Researcher: The target is Stage V sporulation protein G from Halarsenatibacteraceae.

Target sequence: MDITDVRIFPVSGSSNLKAFASLTLEDSFVVRGIKVIEGKNGLFASMPDREWKGSYYDVCFPVTNTLREDIQEQVLNGFNRASEKTG

Starting nanobody, numbered sequentially along the chain: EVQLVESGGGLVQPGGSLRLSCTASGMTGPIQLMGWYRQAPGNQRELAATIIFPGFTLYADSVKGRFTISRDKNTVYLQMNSLKPEDTAVYYCHLLLKIPEYGYFDYWGQGTQVTVSS

Folding the sequences together gives this model.
Amino acid sequence: MDITDVRIFPVSGSSNLKAFASLTLEDSFVVRGIKVIEGKNGLFASMPDREWKGSYYDVCFPVTNTLREDIQEQVLNGFNRASEKTG
Amino acid sequence: EVQLVESGGGLVQPGGSLRLSCTASGMTGPIQLMGWYRQAPGNQRELAATIIFPGFTLYADSVKGRFTISRDKNTVYLQMNSLKPEDTAVYYCHLLLKIPEYGYFDYWGQGTQVTVSS
Repeated sequence: MDITDVRIFPVSGSSNLKAFASLTLEDSFVVRGIKVIEGKNGLFASMPDREWKGSYYDVCFPVTNTLREDIQEQVLNGFNRASEKTG
Repeated sequence: EVQLVESGGGLVQPGGSLRLSCTASGMTGPIQLMGWYRQAPGNQRELAATIIFPGFTLYADSVKGRFTISRDKNTVYLQMNSLKPEDTAVYYCHLLLKIPEYGYFDYWGQGTQVTVSS
């Protein structure tokens, strides 16, 4: 399953939320609301989630480890490139 | 420390059945999914089955209708029926955690051999 587009929307400020991202799968399915977060062990991309009965659950996410790793890599590379252009 | 303890592999004749189990302990965050991957000699590791929550399971096309994944709390099971020689592989338990403030983490069992042969 191929990621065919990634868009990065940086967030200014001092919070650990650094950007929103969207991605397109197979030129056919768009995932919006991915968050680029400065976590305690570095940056990661968090999939869109929703609260249900006091807990938060990802509403869409990759089932295979290879797609999950590809999403992390492409979103974080996109964020780093966007950050370098504005810096 | 996250630990995955697998059991249930072995040698079986074509058409036979095996039941794999895997118990996870030591998690510092909620389980996003558990599942089974398999790797035959000379091949890449591939997803066989995954369970996200009760009633939501996914299977590789090659095992649909023959394999059944289920989960009871931190233990995942794979019931493998109508086994074929092409099911011969090392089967790895897989655990995905989402740990708040840290991200997503894959954990893998050490693998259990399943051999389907006359």

Modeller: All structures and binding outcomes here are computed predictions, with no measured affinities behind them.

Researcher: True or false: with Y104W in CDR3, the binder is predicted to bind less well than the starting design.

Modeller: True, far less well. The binder's Tyr104 packs against the target's Ser46, Asp58 and Arg68 and hydrogen-bonds to Asp58 and the Met47 backbone. Tryptophan is bulkier and lacks the hydroxyl, which may be why no reliable complex emerges.

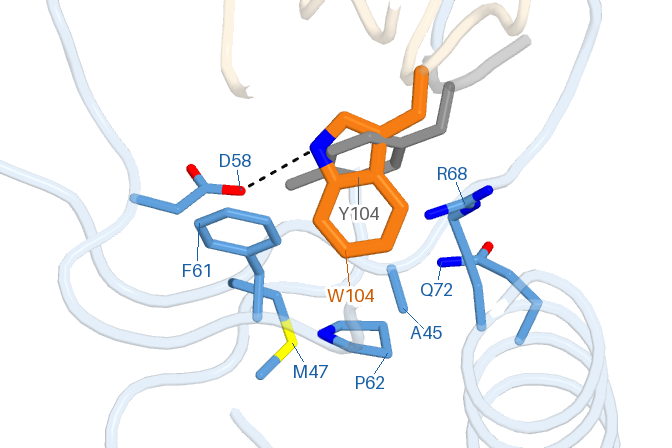
Y104W, with the old side chain in gray, the new one in orange, and target residues including Met47, Asp58 and Arg68 in blue. Throughout, dashed lines are the polar contacts of just the one model drawn; the text goes by what most predictions agree on, which may be fewer bonds.

Researcher: Rate L33F, in CDR1, as positive, negative or null for predicted affinity.

Modeller: Negative, most likely. Leu33 rests on the target's Val63. Phenylalanine also reaches the target's Phe61, but the binder's Gln32 loses its contact there, suggesting that the larger ring displaces neighbouring packing.

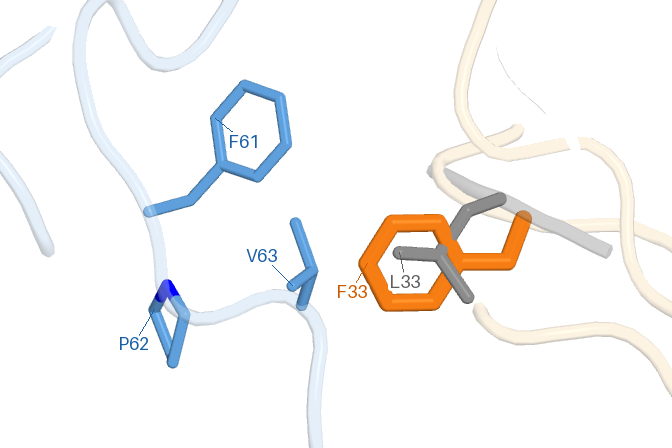
L33F beside target residues Phe61, Pro62 and Val63.

Researcher: If I52T were made in CDR2, would predicted binding suffer?

Modeller: Yes, it would. Ile52 lies against the target's Phe61, while threonine touches both Phe61 and Val63. Despite the added contact, a smaller, polar side chain probably suits this hydrophobic patch less well.

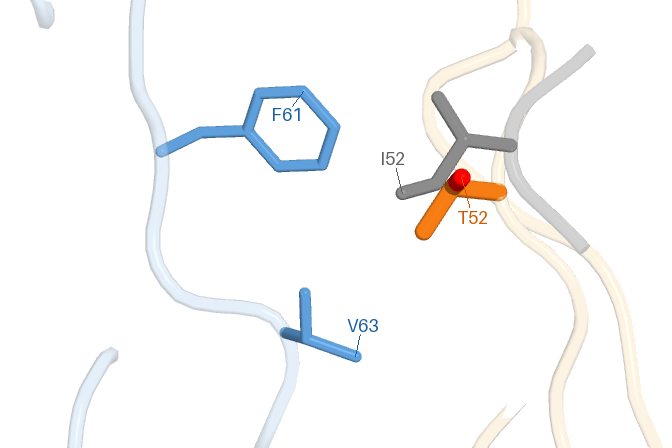
I52T with the target's Phe61 and Val63.

Researcher: Would T50N, also in CDR2, change the modelled binding?

Modeller: Yes, it weakens it. Thr50 packs against the target's Val63, whereas asparagine hydrogen-bonds to that residue's backbone. The binder's Leu58 also comes off Val63, so the new bond apparently fails to repay the lost nonpolar contact.

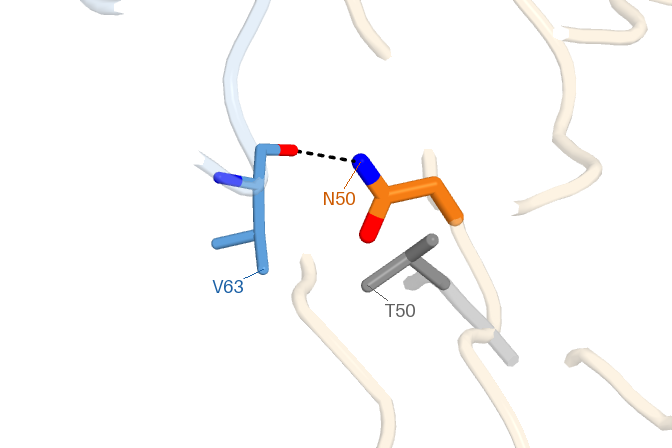
T50N next to the target's Val63.

Researcher: What is the expected affinity change for G103L, in CDR3?

Modeller: A large decrease. Gly103 only grazes the target's Phe44, and with leucine the binder has no dependable placement. There may be no room for a side chain, or the loop may need glycine's backbone freedom.

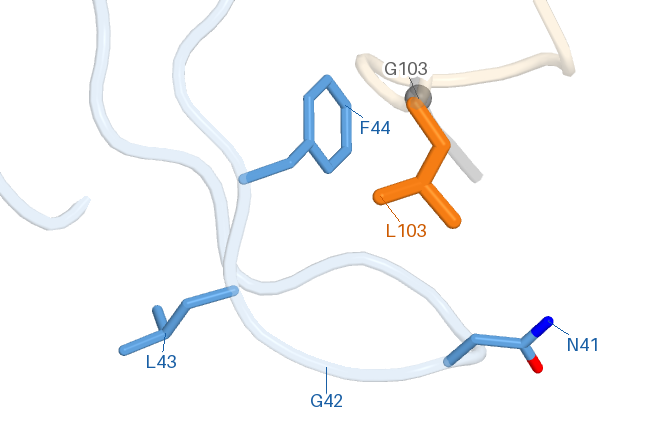
G103L laid onto the earlier design's pose, near target residues Asn41 to Phe44.

Researcher: Is the L33E variant predicted to be better, worse or tied?

Modeller: Much worse. Leucine's contact with the target's Val63 gives way to an uncertain binding mode. Burying a carboxylate against valine is likely costly, and with phenylalanine also falling short, this position seems to favor a medium-sized hydrophobe.

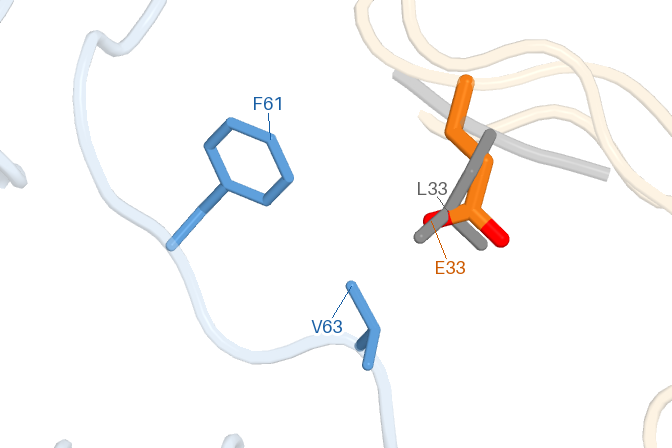
L33E alongside the target's Phe61 and Val63.

Researcher: True or false: Y104D lowers predicted binding relative to the best design so far, still the starting one.

Modeller: True, sharply, and no credible complex remains. Aspartate probably cannot span the distance to tyrosine's hydrogen-bond partners, and it brings negative charge toward the target's Asp58.

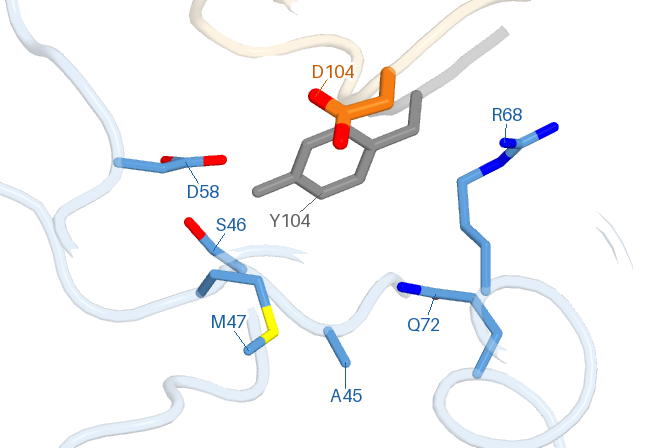
Y104D among target residues including Ser46, Met47, Asp58 and Arg68.

Researcher: Would you rate G103E positive, negative or null in the predictions?

Modeller: Strongly negative. Glycine's light touch on the target's Phe44 is replaced by no well-defined pose at all. Since leucine does the same, the trouble is probably having a sizeable side chain here, whatever its charge.

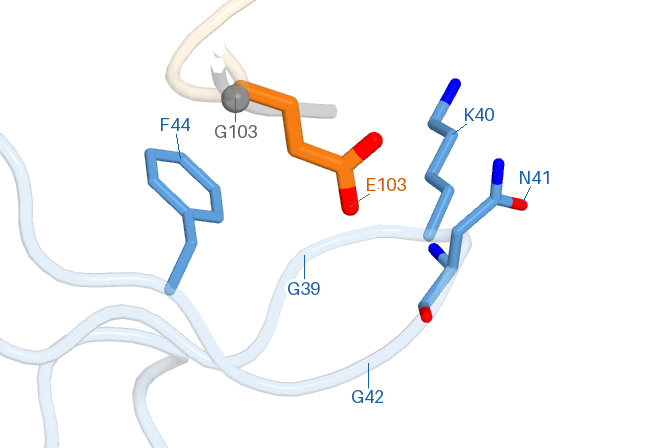
G103E laid onto the earlier design's pose, near the target's Lys40, Asn41 and Phe44.

Researcher: With K98N in CDR3, would modelled binding suffer?

Modeller: Yes. Lys98 forms salt bridges with the target's Asp49 and Asp58 and a hydrogen bond with Ser46. Short, neutral asparagine merely brushes Asp58, so this acidic strand surface seems to need lysine's reach and charge.

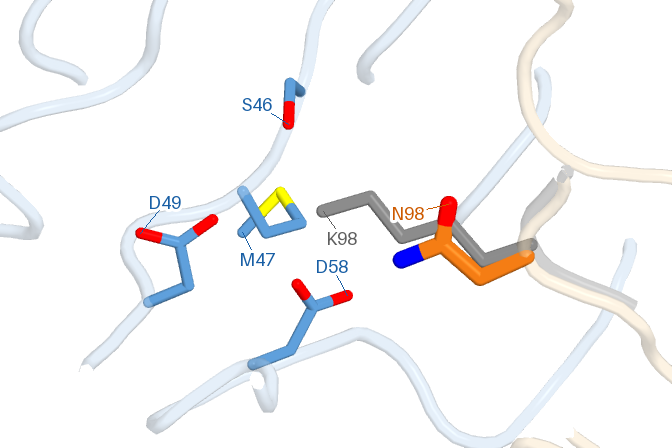
K98N facing target residues Ser46, Met47, Asp49 and Asp58.

Researcher: Is Y104L expected to bind any differently from the best design so far?

Modeller: Yes, far more weakly, with no trustworthy docking. Leucine is hydrophobic, but it offers neither tyrosine's flat ring nor a side-chain hydrogen bond to the target's Met47 or Asp58. Nonpolar bulk alone appears insufficient.

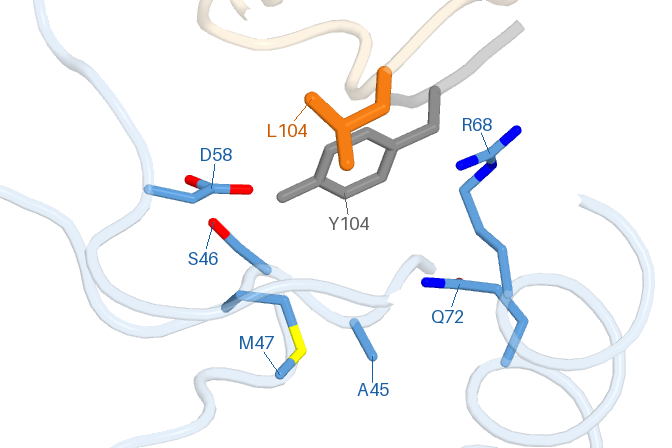
Y104L with the target's Ser46, Met47, Asp58 and Arg68.

Researcher: What affinity change is expected for L58E, in CDR2?

Modeller: A steep drop. The binder's Leu58 helps cover the target's Val63, and with glutamate the complex becomes uncertain. As with L33E, a charge probably sits badly against that nonpolar side chain.

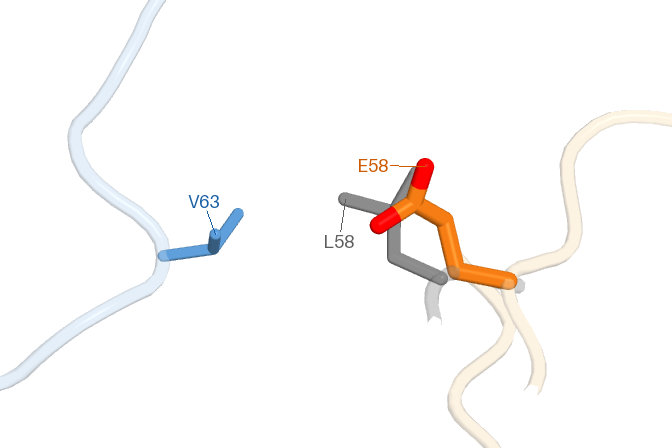
L58E near the target's Val63.

Researcher: Tag the prediction for L96F, in CDR3: better, worse or tie.

Modeller: Worse. Both leucine and phenylalanine lean on Arg68 in the target's helix. However, the binder's framework Tyr37 loses a hydrogen bond to the target's Asn65, hinting that the extra bulk shifts the fit.

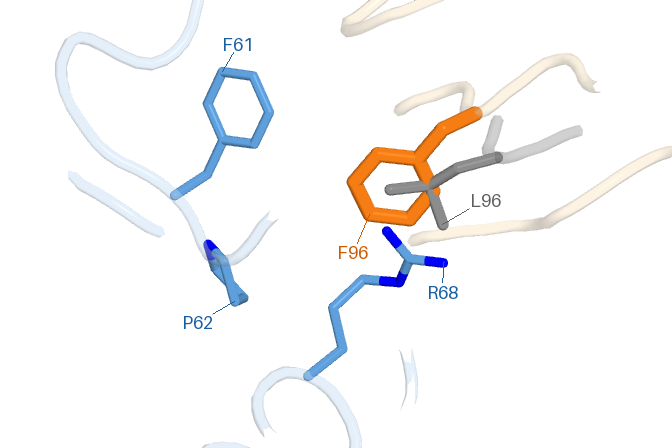
L96F beside target residues Phe61, Pro62 and Arg68.

Researcher: True or false: Y104G reduces predicted binding.

Modeller: True, greatly. Glycine removes the side chain that packs and hydrogen-bonds around the target's Asp58, and no convincing pose survives. All four replacements suggest that this site needs tyrosine's particular combination of ring and hydroxyl.

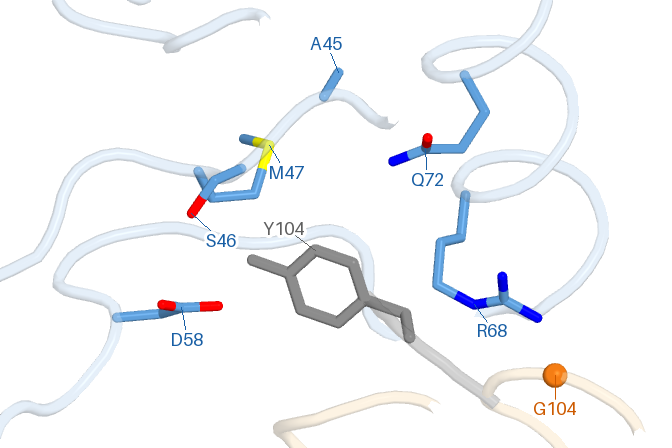
Y104G laid onto the earlier design's pose, with the target's Ser46, Met47, Asp58 and Arg68.

Researcher: Rate Y102Q, in CDR3, for its effect on predicted affinity.

Modeller: Positive, most likely, and it becomes the best design so far. Tyr102 lies on the target's loop at Lys40 and Asn41. Gln102 instead makes a backbone-to-backbone hydrogen bond with Lys40, taking over from the binder's Glu101. Elsewhere, the binder's Ile52 and Phe56 gain contact with the target's Val63, and its Pro30 with the target's Tyr57. Because the new bond uses only backbone atoms, the benefit may come from a slimmer side chain letting CDR3 resettle.

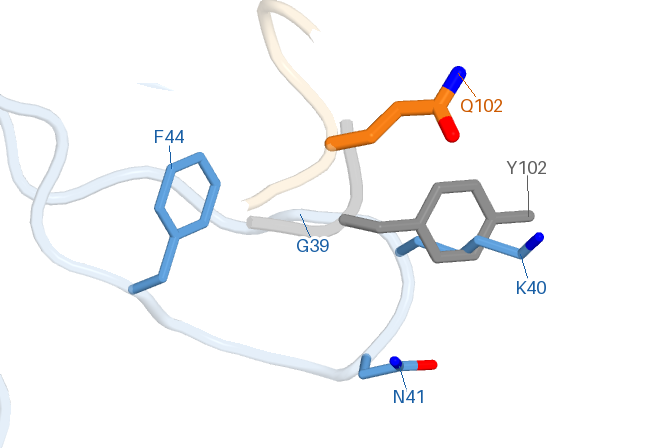
Y102Q by target residues Gly39, Lys40, Asn41 and Phe44.

Researcher: If I52L were added to the Y102Q design, would predicted binding suffer?

Modeller: Yes, badly. Ile52 now touches the target's Phe61 and Val63, but leucine keeps only Phe61. The binder's Phe56 leaves Val63, and its Gln32 loses both Phe61 and a hydrogen bond to the target's Asp58. Taken with I52T, this suggests that isoleucine's shape matters as well as its hydrophobicity.

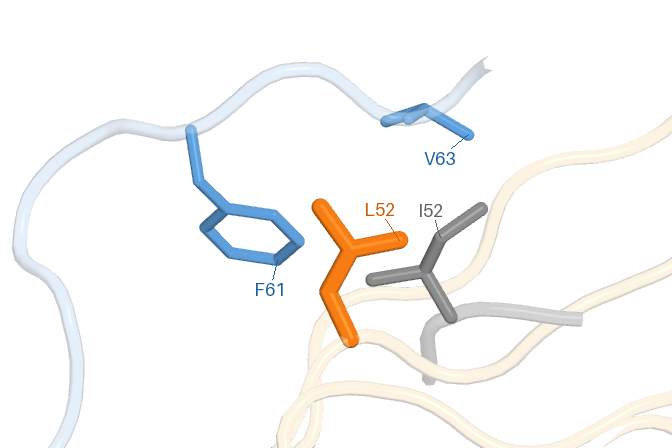
I52L against the target's Phe61 and Val63.

Researcher: Would K98N, this time on top of Y102Q, alter the computed binding?

Modeller: Yes, it becomes far weaker. Here Lys98 bonds to the target's Met47 backbone as well as Ser46, Asp49 and Asp58. With asparagine the complex is no longer reliably placed, again pointing to a need for the long, positive side chain.

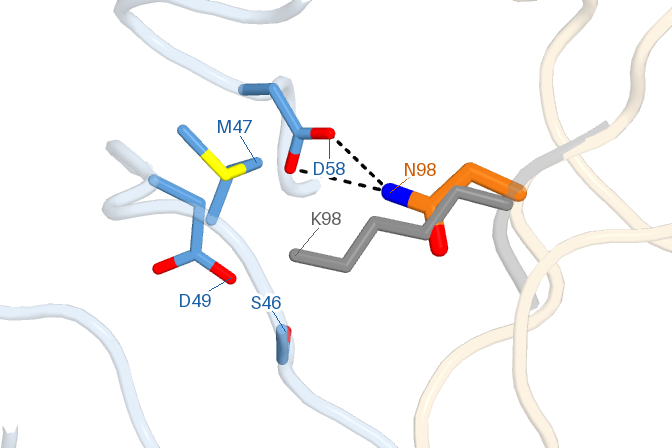
K98N in the Y102Q design, with target residues Ser46, Met47, Asp49 and Asp58.

Researcher: What is the expected affinity change for F56E, in CDR2 of the best design so far?

Modeller: An increase, so the change is kept. Phe56 touches the target's Val63, whereas glutamate makes no lasting contact and presumably faces solvent. The binder's Tyr37 gains a hydrogen bond to the target's Asn65 backbone, and its Gln102 now packs against the target's Lys40. Meanwhile, the binder's Pro30 and Lys98 lose their links to the target's Tyr57 and Met47, respectively. These mixed shifts do not clearly explain the gain.

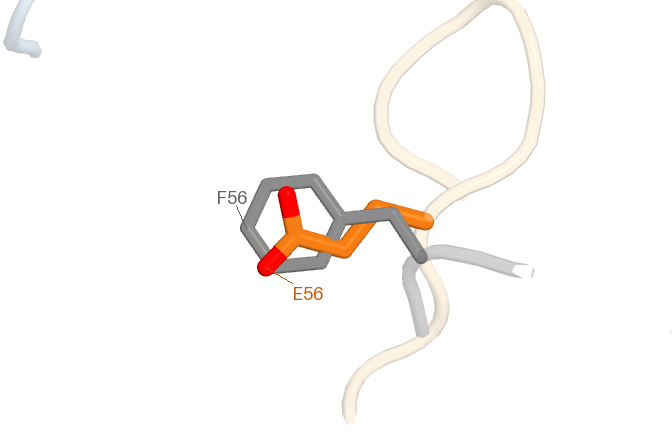
F56E, with the old binder laid onto the new pose and no target residue close enough to draw.

Researcher: Which design comes out best overall?

Modeller: The one carrying F56E/Y102Q, which is predicted to bind far better than the start and has a confidently modelled interface.

Final sequence: EVQLVESGGGLVQPGGSLRLSCTASGMTGPIQLMGWYRQAPGNQRELAATIIFPGETLYADSVKGRFTISRDKNTVYLQMNSLKPEDTAVYYCHLLLKIPEQGYFDYWGQGTQVTVSS

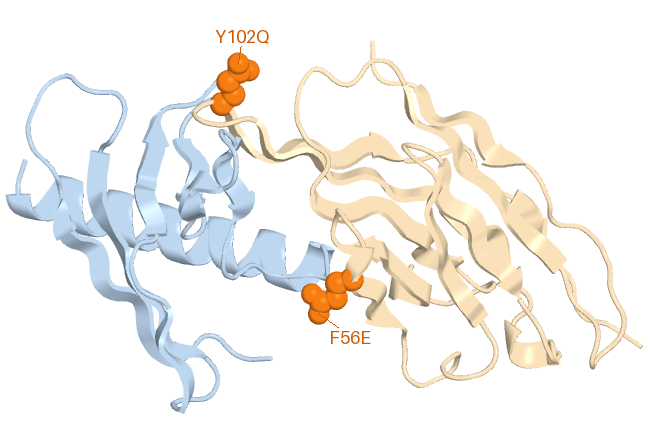
The final complex, with the target in pale blue, the binder in pale orange and the F56E/Y102Q side chains as orange spheres.

Researcher: What does this target want from a binder?

Modeller: The predictions favor a long, positive Lys98 and the ring and hydroxyl of Tyr104 against the target's polar surface of Ser46, Met47, Asp49 and Asp58. Over the target's Phe61 and Val63, they favor closely fitting aliphatic side chains at Leu33, Ile52 and Leu58, with threonine preferred to asparagine at nearby position 50.

At the target's helix, the binder's Leu96 packs against Arg68 and its Asp106 forms a salt bridge there, while its Tyr37 and His94 hydrogen-bond to Asn65. Of these, only position 96 is tested. Beside the target's Lys40 loop, the predictions favor glutamine over tyrosine at binder position 102, followed by glycine at 103.

The changes to avoid are acidic residues at binder positions 33 and 58, larger rings at 33 and 96, reshaping Ile52, adding bulk at Gly103, and replacing Lys98 or Tyr104. Glutamate is favored at position 56, where it stays clear of the target.